# Designing a minibinder against a Melghirimyces bacteriocin

The target is a bacteriocin of the Lactococcin_972 family from Melghirimyces.

Target sequence: MKVKKRLLQVVSVGLICGSLSIPASASATTLNGGWTEGEGSWNTEKVSIQGPQAHNGWTEAHPDKFGYERAVGETVWKGVYHYTRARMVDRVSGGIRADSGRVHGSGYTIAKSPYASAIHLAKTFWGTP

Starting binder: QAPGFSPEMLEELERIFDERIRPRLKEKYAGKIARANRVVNRALKRVVEAPDIEDAEEAAERLMEEFERLMNQ

Predicted structure:
């Protein structure tokens, strides 16, 4: 069985040339932040004074398709109109594989992306419009 | 030191998973897929998040061990 041989070795018969660029994720919004799977929350210094009370991100496994999941984000921001957004992005190219779009509200919002392959990276976002 | 996977390697991993692994798990775990899928998804992520080839090979071996464990329940 080909899988009996190391999967990575079969895939990478050639040279592993993994100098992957970091996707530019700079935001132009007035106040924003997010969460990235495996890295945690970001923009914490900007958030310490004026940000939401909570922002959490996680993944939910597909109920019927192995190897698939979705990104889920939630934001608690009392008295503030804001958005939450959830995405699955290609970890190499940065390309968007699934996107909830912005889910707007005051107080509490939750956003769930479409399902995508679990090899992609889950990211969640919050901000003011 | 080498960073993670190239786009071609990710596509190949996804193809092998779809052809060799996913169909067998789906057949065995009808009705229990969500729980088993969380285990499989975590194992897949360890492979693609590995910092070098040696760690990726070790993670792939663990993925196969988890697959066999799931198949033997």

All structures and binding changes here come from a model that judges predicted interfaces, and none is measured.

## 1. What do L25I, Y29F and I33N do?

Binder residues L25 and Y29 sit in helix 1, and I33 in the following loop. The start has no reliable pose, so their contacts are unknown. The calculation has no real preference between the two designs. The variant cannot be placed confidently either, and the start remains the incumbent.

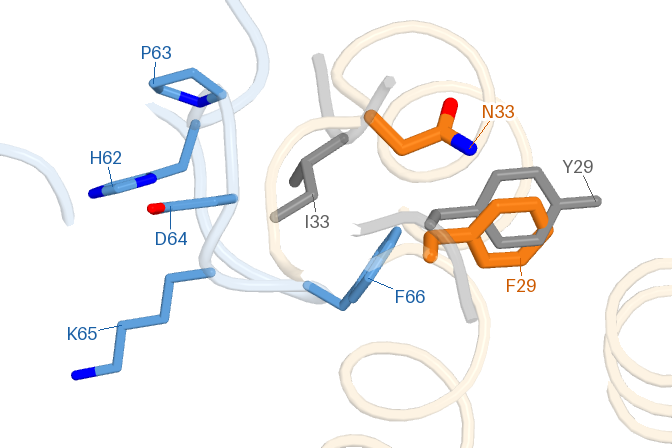
I33N and Y29F near target H62 to F66, with old side chains gray, new ones orange and target residues blue. These views use one predicted model apiece and draw its polar contacts as dashes; some don't hold up in repeat predictions, and the text doesn't count them.

## 2. How do A2V and E49K fare?

These changes enlarge a residue in the binder's opening loop and reverse a charge in helix 2, neither with known contacts. Predicted binding stays about level. The pose is still uncertain, and both are dropped.

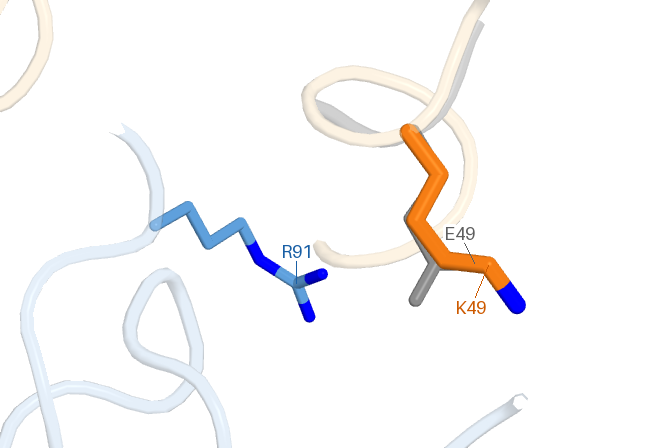
E49K with target R91.

## 3. What comes of P7S, F17W and I33P?

Two changes fall in helix 1 and one in the loop after it, again with no contacts to go on. The variant is expected to be a far stronger binder and becomes the incumbent.

A pose emerges. W17 hydrogen-bonds to the backbone of target F66 and lies against F66 and G67. P33 also meets F66, while S7 grazes target V92. Tryptophan offers a broad ring and a hydrogen-bond donor that phenylalanine lacks, which may help, though no change can be credited alone.

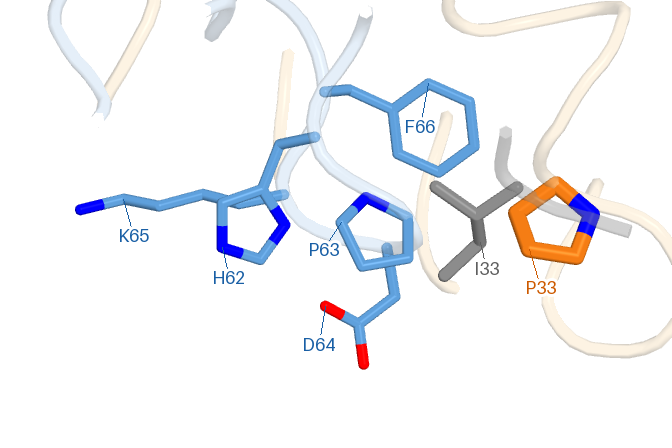
I33P beside target H62 to F66.

## 4. What happens with S7P and P33V?

This trial restores proline at 7, where serine skims target V92, and replaces the proline resting on target F66. The calculation disfavors the pair. The pose moves, with P7 against V92 and V33 against target P63, D64 and F66. These added contacts do not explain the setback, and S7 and P33 stay.

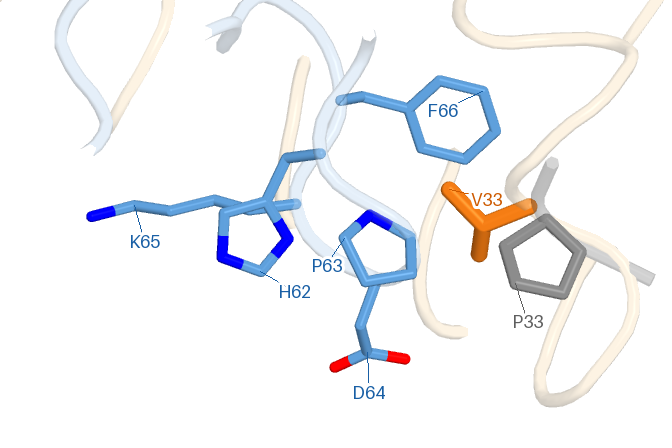
P33V near target H62 to F66, with the old binder overlaid on the new pose.

## 5. What about A36E, R38M and L44K?

Loop residue A36 contacts target F66. In helix 2, R38 brushes target A61 and L44 lies on G67. A much weaker binder is expected, so the incumbent holds. No dependable pose remains, perhaps because two nonpolar contacts now carry charges that are costly to bury.

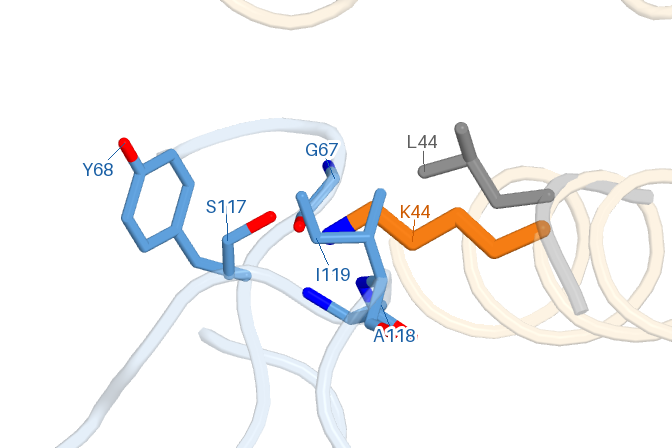
L44K near target G67, Y68 and S117 to I119, overlaid on the earlier pose.

## 6. What does N41I do?

In helix 2, N41 hydrogen-bonds to the backbone of target G67 and Y68 and touches G67 and A118. The calculation strongly favors this single change, making it the new incumbent.

I41 nestles among target A61, G67, E69 and A118, and binder L13 and L44 now reach target I119. Burying a branched hydrocarbon here seems worth more than the lost hydrogen bonds, which must compete with water.

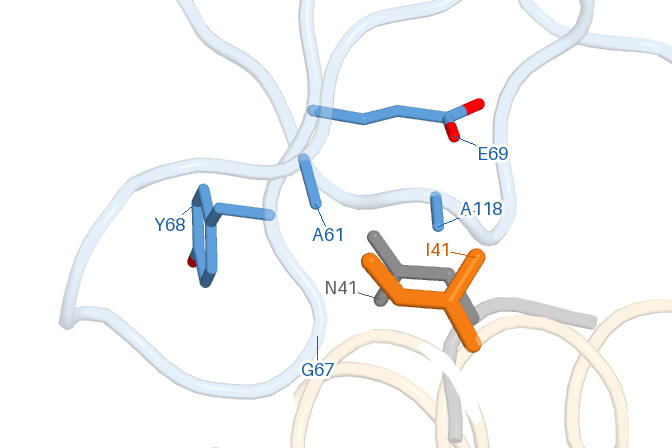
N41I among target A61, G67, Y68, E69 and A118.

## 7. How do L10Y, E14K and I41D fare?

In helix 1, L10 contacts target R91, V92 and I119, and E14 meets S117 and I119. I41 occupies the patch just described. This variant is expected to bind far more weakly and is discarded.

Y10 gains a hydrogen bond to the I119 backbone. K14 pairs with target D90 but approaches the positive R97. D41 gives up isoleucine's packing and puts a negative charge near target E69, a plausible cause among several.

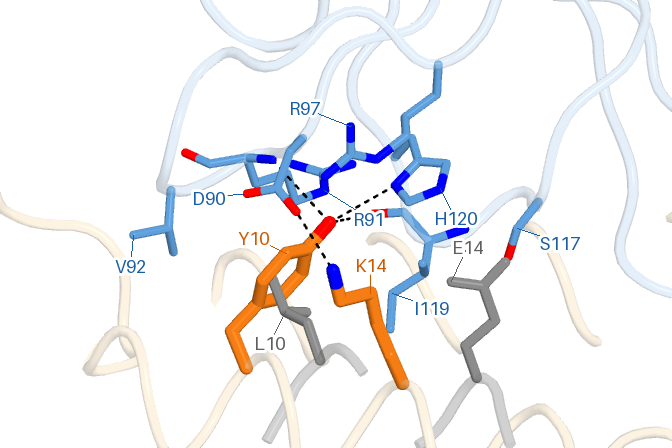
L10Y and E14K near target D90, R91, V92, R97 and I119.

## 8. What follows from D18I and N37W?

D18 in helix 1 hydrogen-bonds to target Y68. N37 in helix 2 bonds to the backbone of target H62 and G67 and touches F66. The pair is heavily disfavored by the calculation and is dropped. The pose becomes unreliable. Isoleucine cannot make aspartate's bond, and tryptophan may be too bulky for asparagine's place.

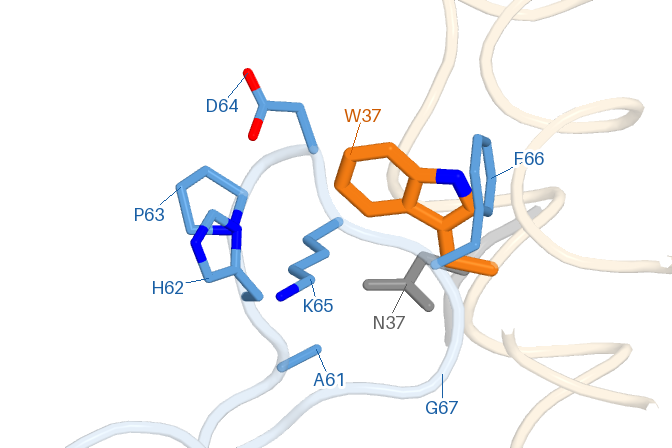
N37W beside target A61 to G67, overlaid on the earlier pose.

## 9. What is the effect of E14A and R22G?

Both changes shorten helix 1 side chains: E14 lies against target S117 and I119, and R22 against K65, F66 and Y68. The result is expected to be a weaker binder, leaving the incumbent in place. A14 and G22 hardly reach the target, and a new salt bridge from binder K26 to target D64 apparently cannot compensate.

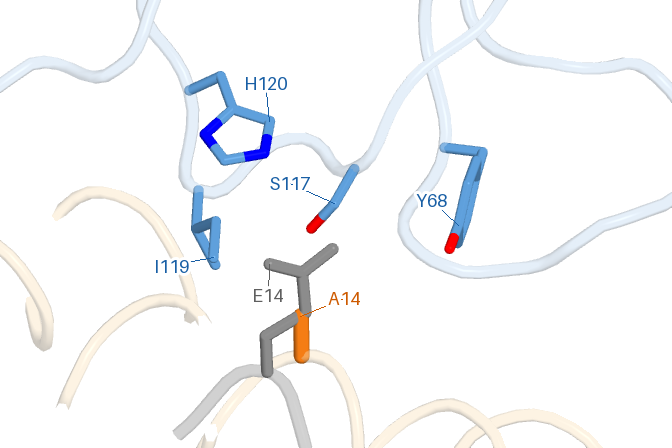
E14A near target Y68, S117, I119 and H120.

## 10. What does E49Q do?

E49 in helix 2 forms a salt bridge with target R91. The calculation rates the neutral version about the same, and it is not kept. Q49 only brushes R91, suggesting that the bridge contributes little.

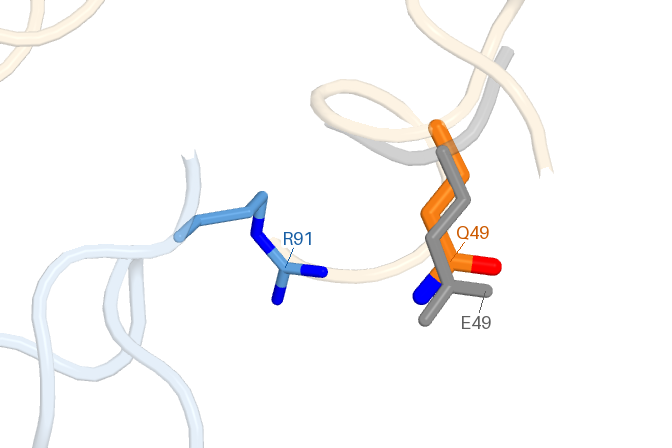
E49Q with target R91.

## 11. What about S7L, Y29T and V48W?

S7 grazes target D90, V92 and S93. Y29 rests on target F66, and V48, in helix 2, on R91. Expected binding is far weaker, and the changes are set aside. L7 adds no packing, T29 largely loses F66, and W48 still meets R91 while E49's salt bridge disappears. Uncovering F66 or crowding R91 could be responsible.

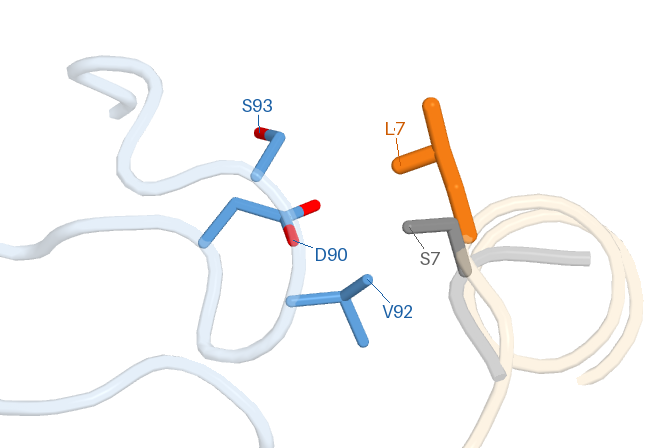
S7L near target D90, V92 and S93.

## 12. What comes of L10G and R22W?

L10 touches target R91, V92 and I119, while R22 runs along K65, F66 and Y68. The calculation favors this combination, which takes over as incumbent.

W22 covers target D64, K65 and F66, and G10 scarcely touches I119. The pose shifts, bringing binder F5 onto target R91, and binder M9 and E12 onto G14 and V10 of a target helix. Glycine may allow the shift while tryptophan supplies packing, but their effects are not separated.

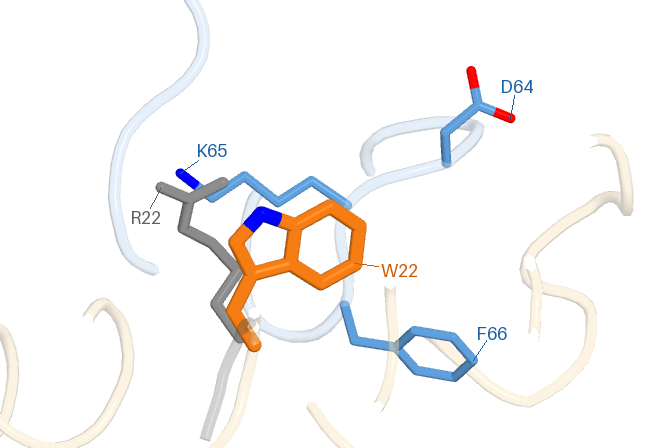
R22W against target D64, K65 and F66, with the old binder overlaid on the new pose.

## 13. How do Q1N, E49Q and E54T fare?

Q1 at the binder's tip and E54 in helix 3 have no lasting target contacts, and E49 now only skims target R91. The calculation disfavors the trio by a wide margin, so the incumbent stands. N1 hydrogen-bonds to R91, but the pose changes and binder M9, E12 and I16 lose their contacts with the target helix, possibly the greater cost.

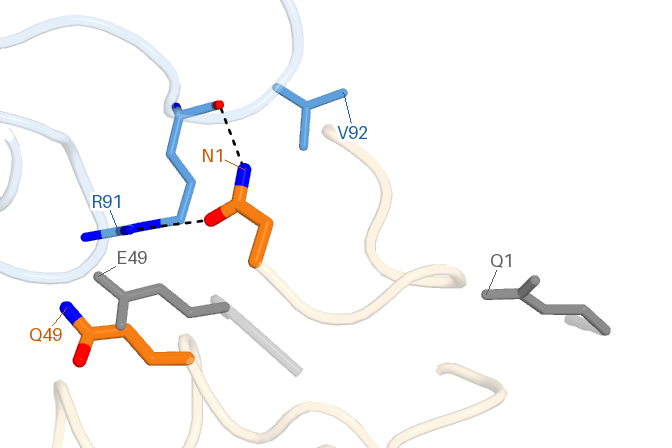
Q1N and E49Q near target R91 and V92, with the old binder overlaid on the new pose.

## 14. What happens with P3L?

P3, in the opening loop, lightly touches target L15. With leucine, the design is expected to be a weaker binder, and proline stays. L3 finds no stable partner, and the same helix contacts vanish as the pose shifts. Proline's rigidity may help hold the arrangement.

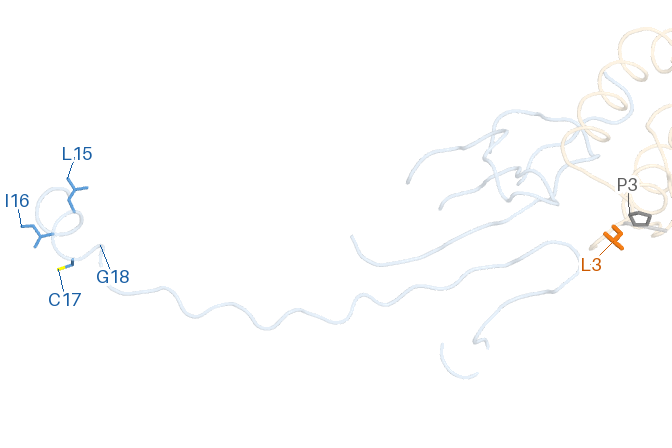
P3L near target L15 to G18.

## 15. What do Q1N, R35K and V39A do?

Q1 and R35 sit in loops and V39 in helix 2, all without persistent target contacts. The calculation finds little difference, and the incumbent is retained. The replacements also stay clear of the target. Binder R38 loses its bonds to target T59 and E69, so these may be dispensable.

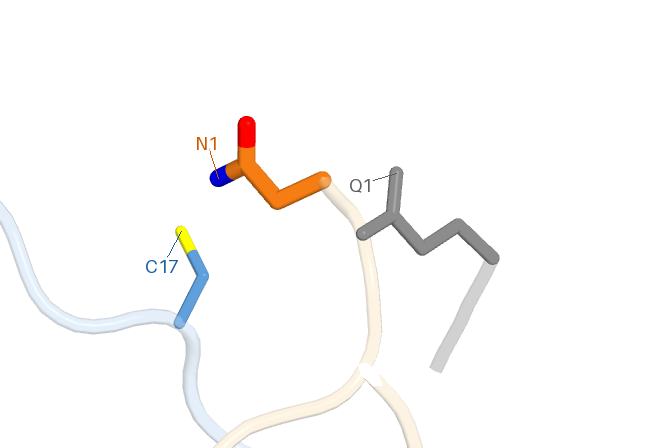
Q1N near target C17, with the old binder overlaid on the new pose.

## 16. What is the effect of G10M and N72R?

G10 just reaches target I119, and N72 in helix 3 has no regular contact. This pair is disfavored by the calculation and is not adopted. R72 stays off the interface. M10 packs against target R91 and I119, but the pose shifts and binder F5, M9 and E12 lose the contacts gained in trial 12. That fits the idea that bulk at 10 obstructs the incumbent's pose.

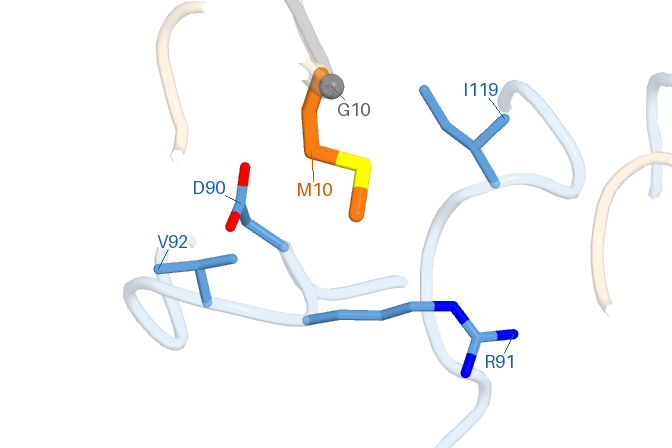
G10M among target D90, R91, V92 and I119.

## 17. What follows from S6V, W17Q and R20W?

Loop residue S6 brushes target G14, G18 and V92. W17 holds target F66 and G67, and R20 in helix 1 lies on target V3. A weaker binder is expected, so the incumbent stays. V6 and Q17 make only glancing contacts, and W20 makes no steady one. The pose shifts, and losing both W17's grip and contacts with the target helix probably matters.

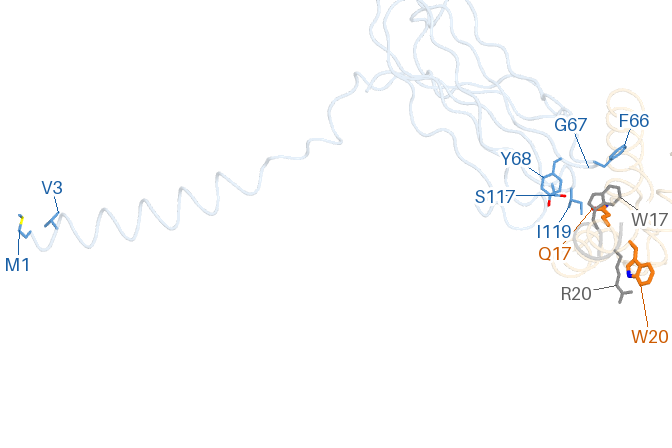
W17Q and R20W with target V3, F66, G67, S117 and I119.

## What does this target want from a binder?

The best design comes from trial 12 and carries P7S, L10G, F17W, R22W, I33P and N41I. It has a confidently modelled interface and is expected to be a far stronger binder than the start.

Final binder: QAPGFSSEMGEELERIWDERIWPRLKEKYAGKPARANRVVIRALKRVVEAPDIEDAEEAAERLMEEFERLMNQ

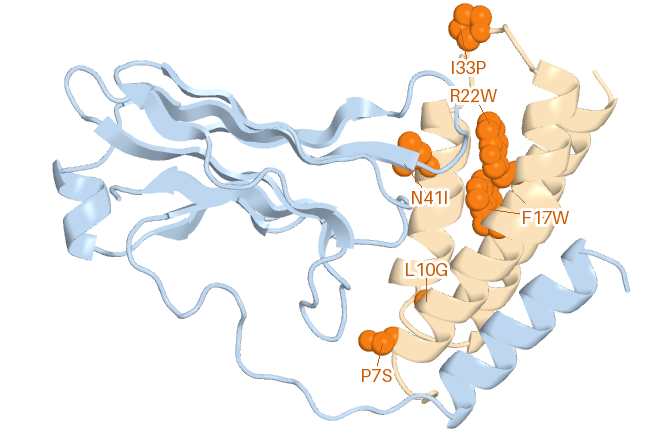
The final complex, with the target pale blue, the binder pale orange and changed side chains as orange spheres.

The predictions favor surrounding target F66 with aromatic and nonpolar side chains, including binder W17, W22, L25 and Y29. Compact polar residues complement them: N37 bonds to that loop's backbone, and D18 engages target K65 and Y68. The clearest single lesson is a branched hydrophobic residue at 41, with L44 nearby on target I119.

The calculation also prefers the pose in which binder M9, E12 and I16 meet the target's N-terminal helix, with proline at 3 and glycine at 10. It disfavors variants that put charge at 36, 41 or 44, add bulk at 10 or 37, or trim the side chains around F66, though these lessons come from combined changes. Extra local contacts are not predicted to help when the helix contacts are lost.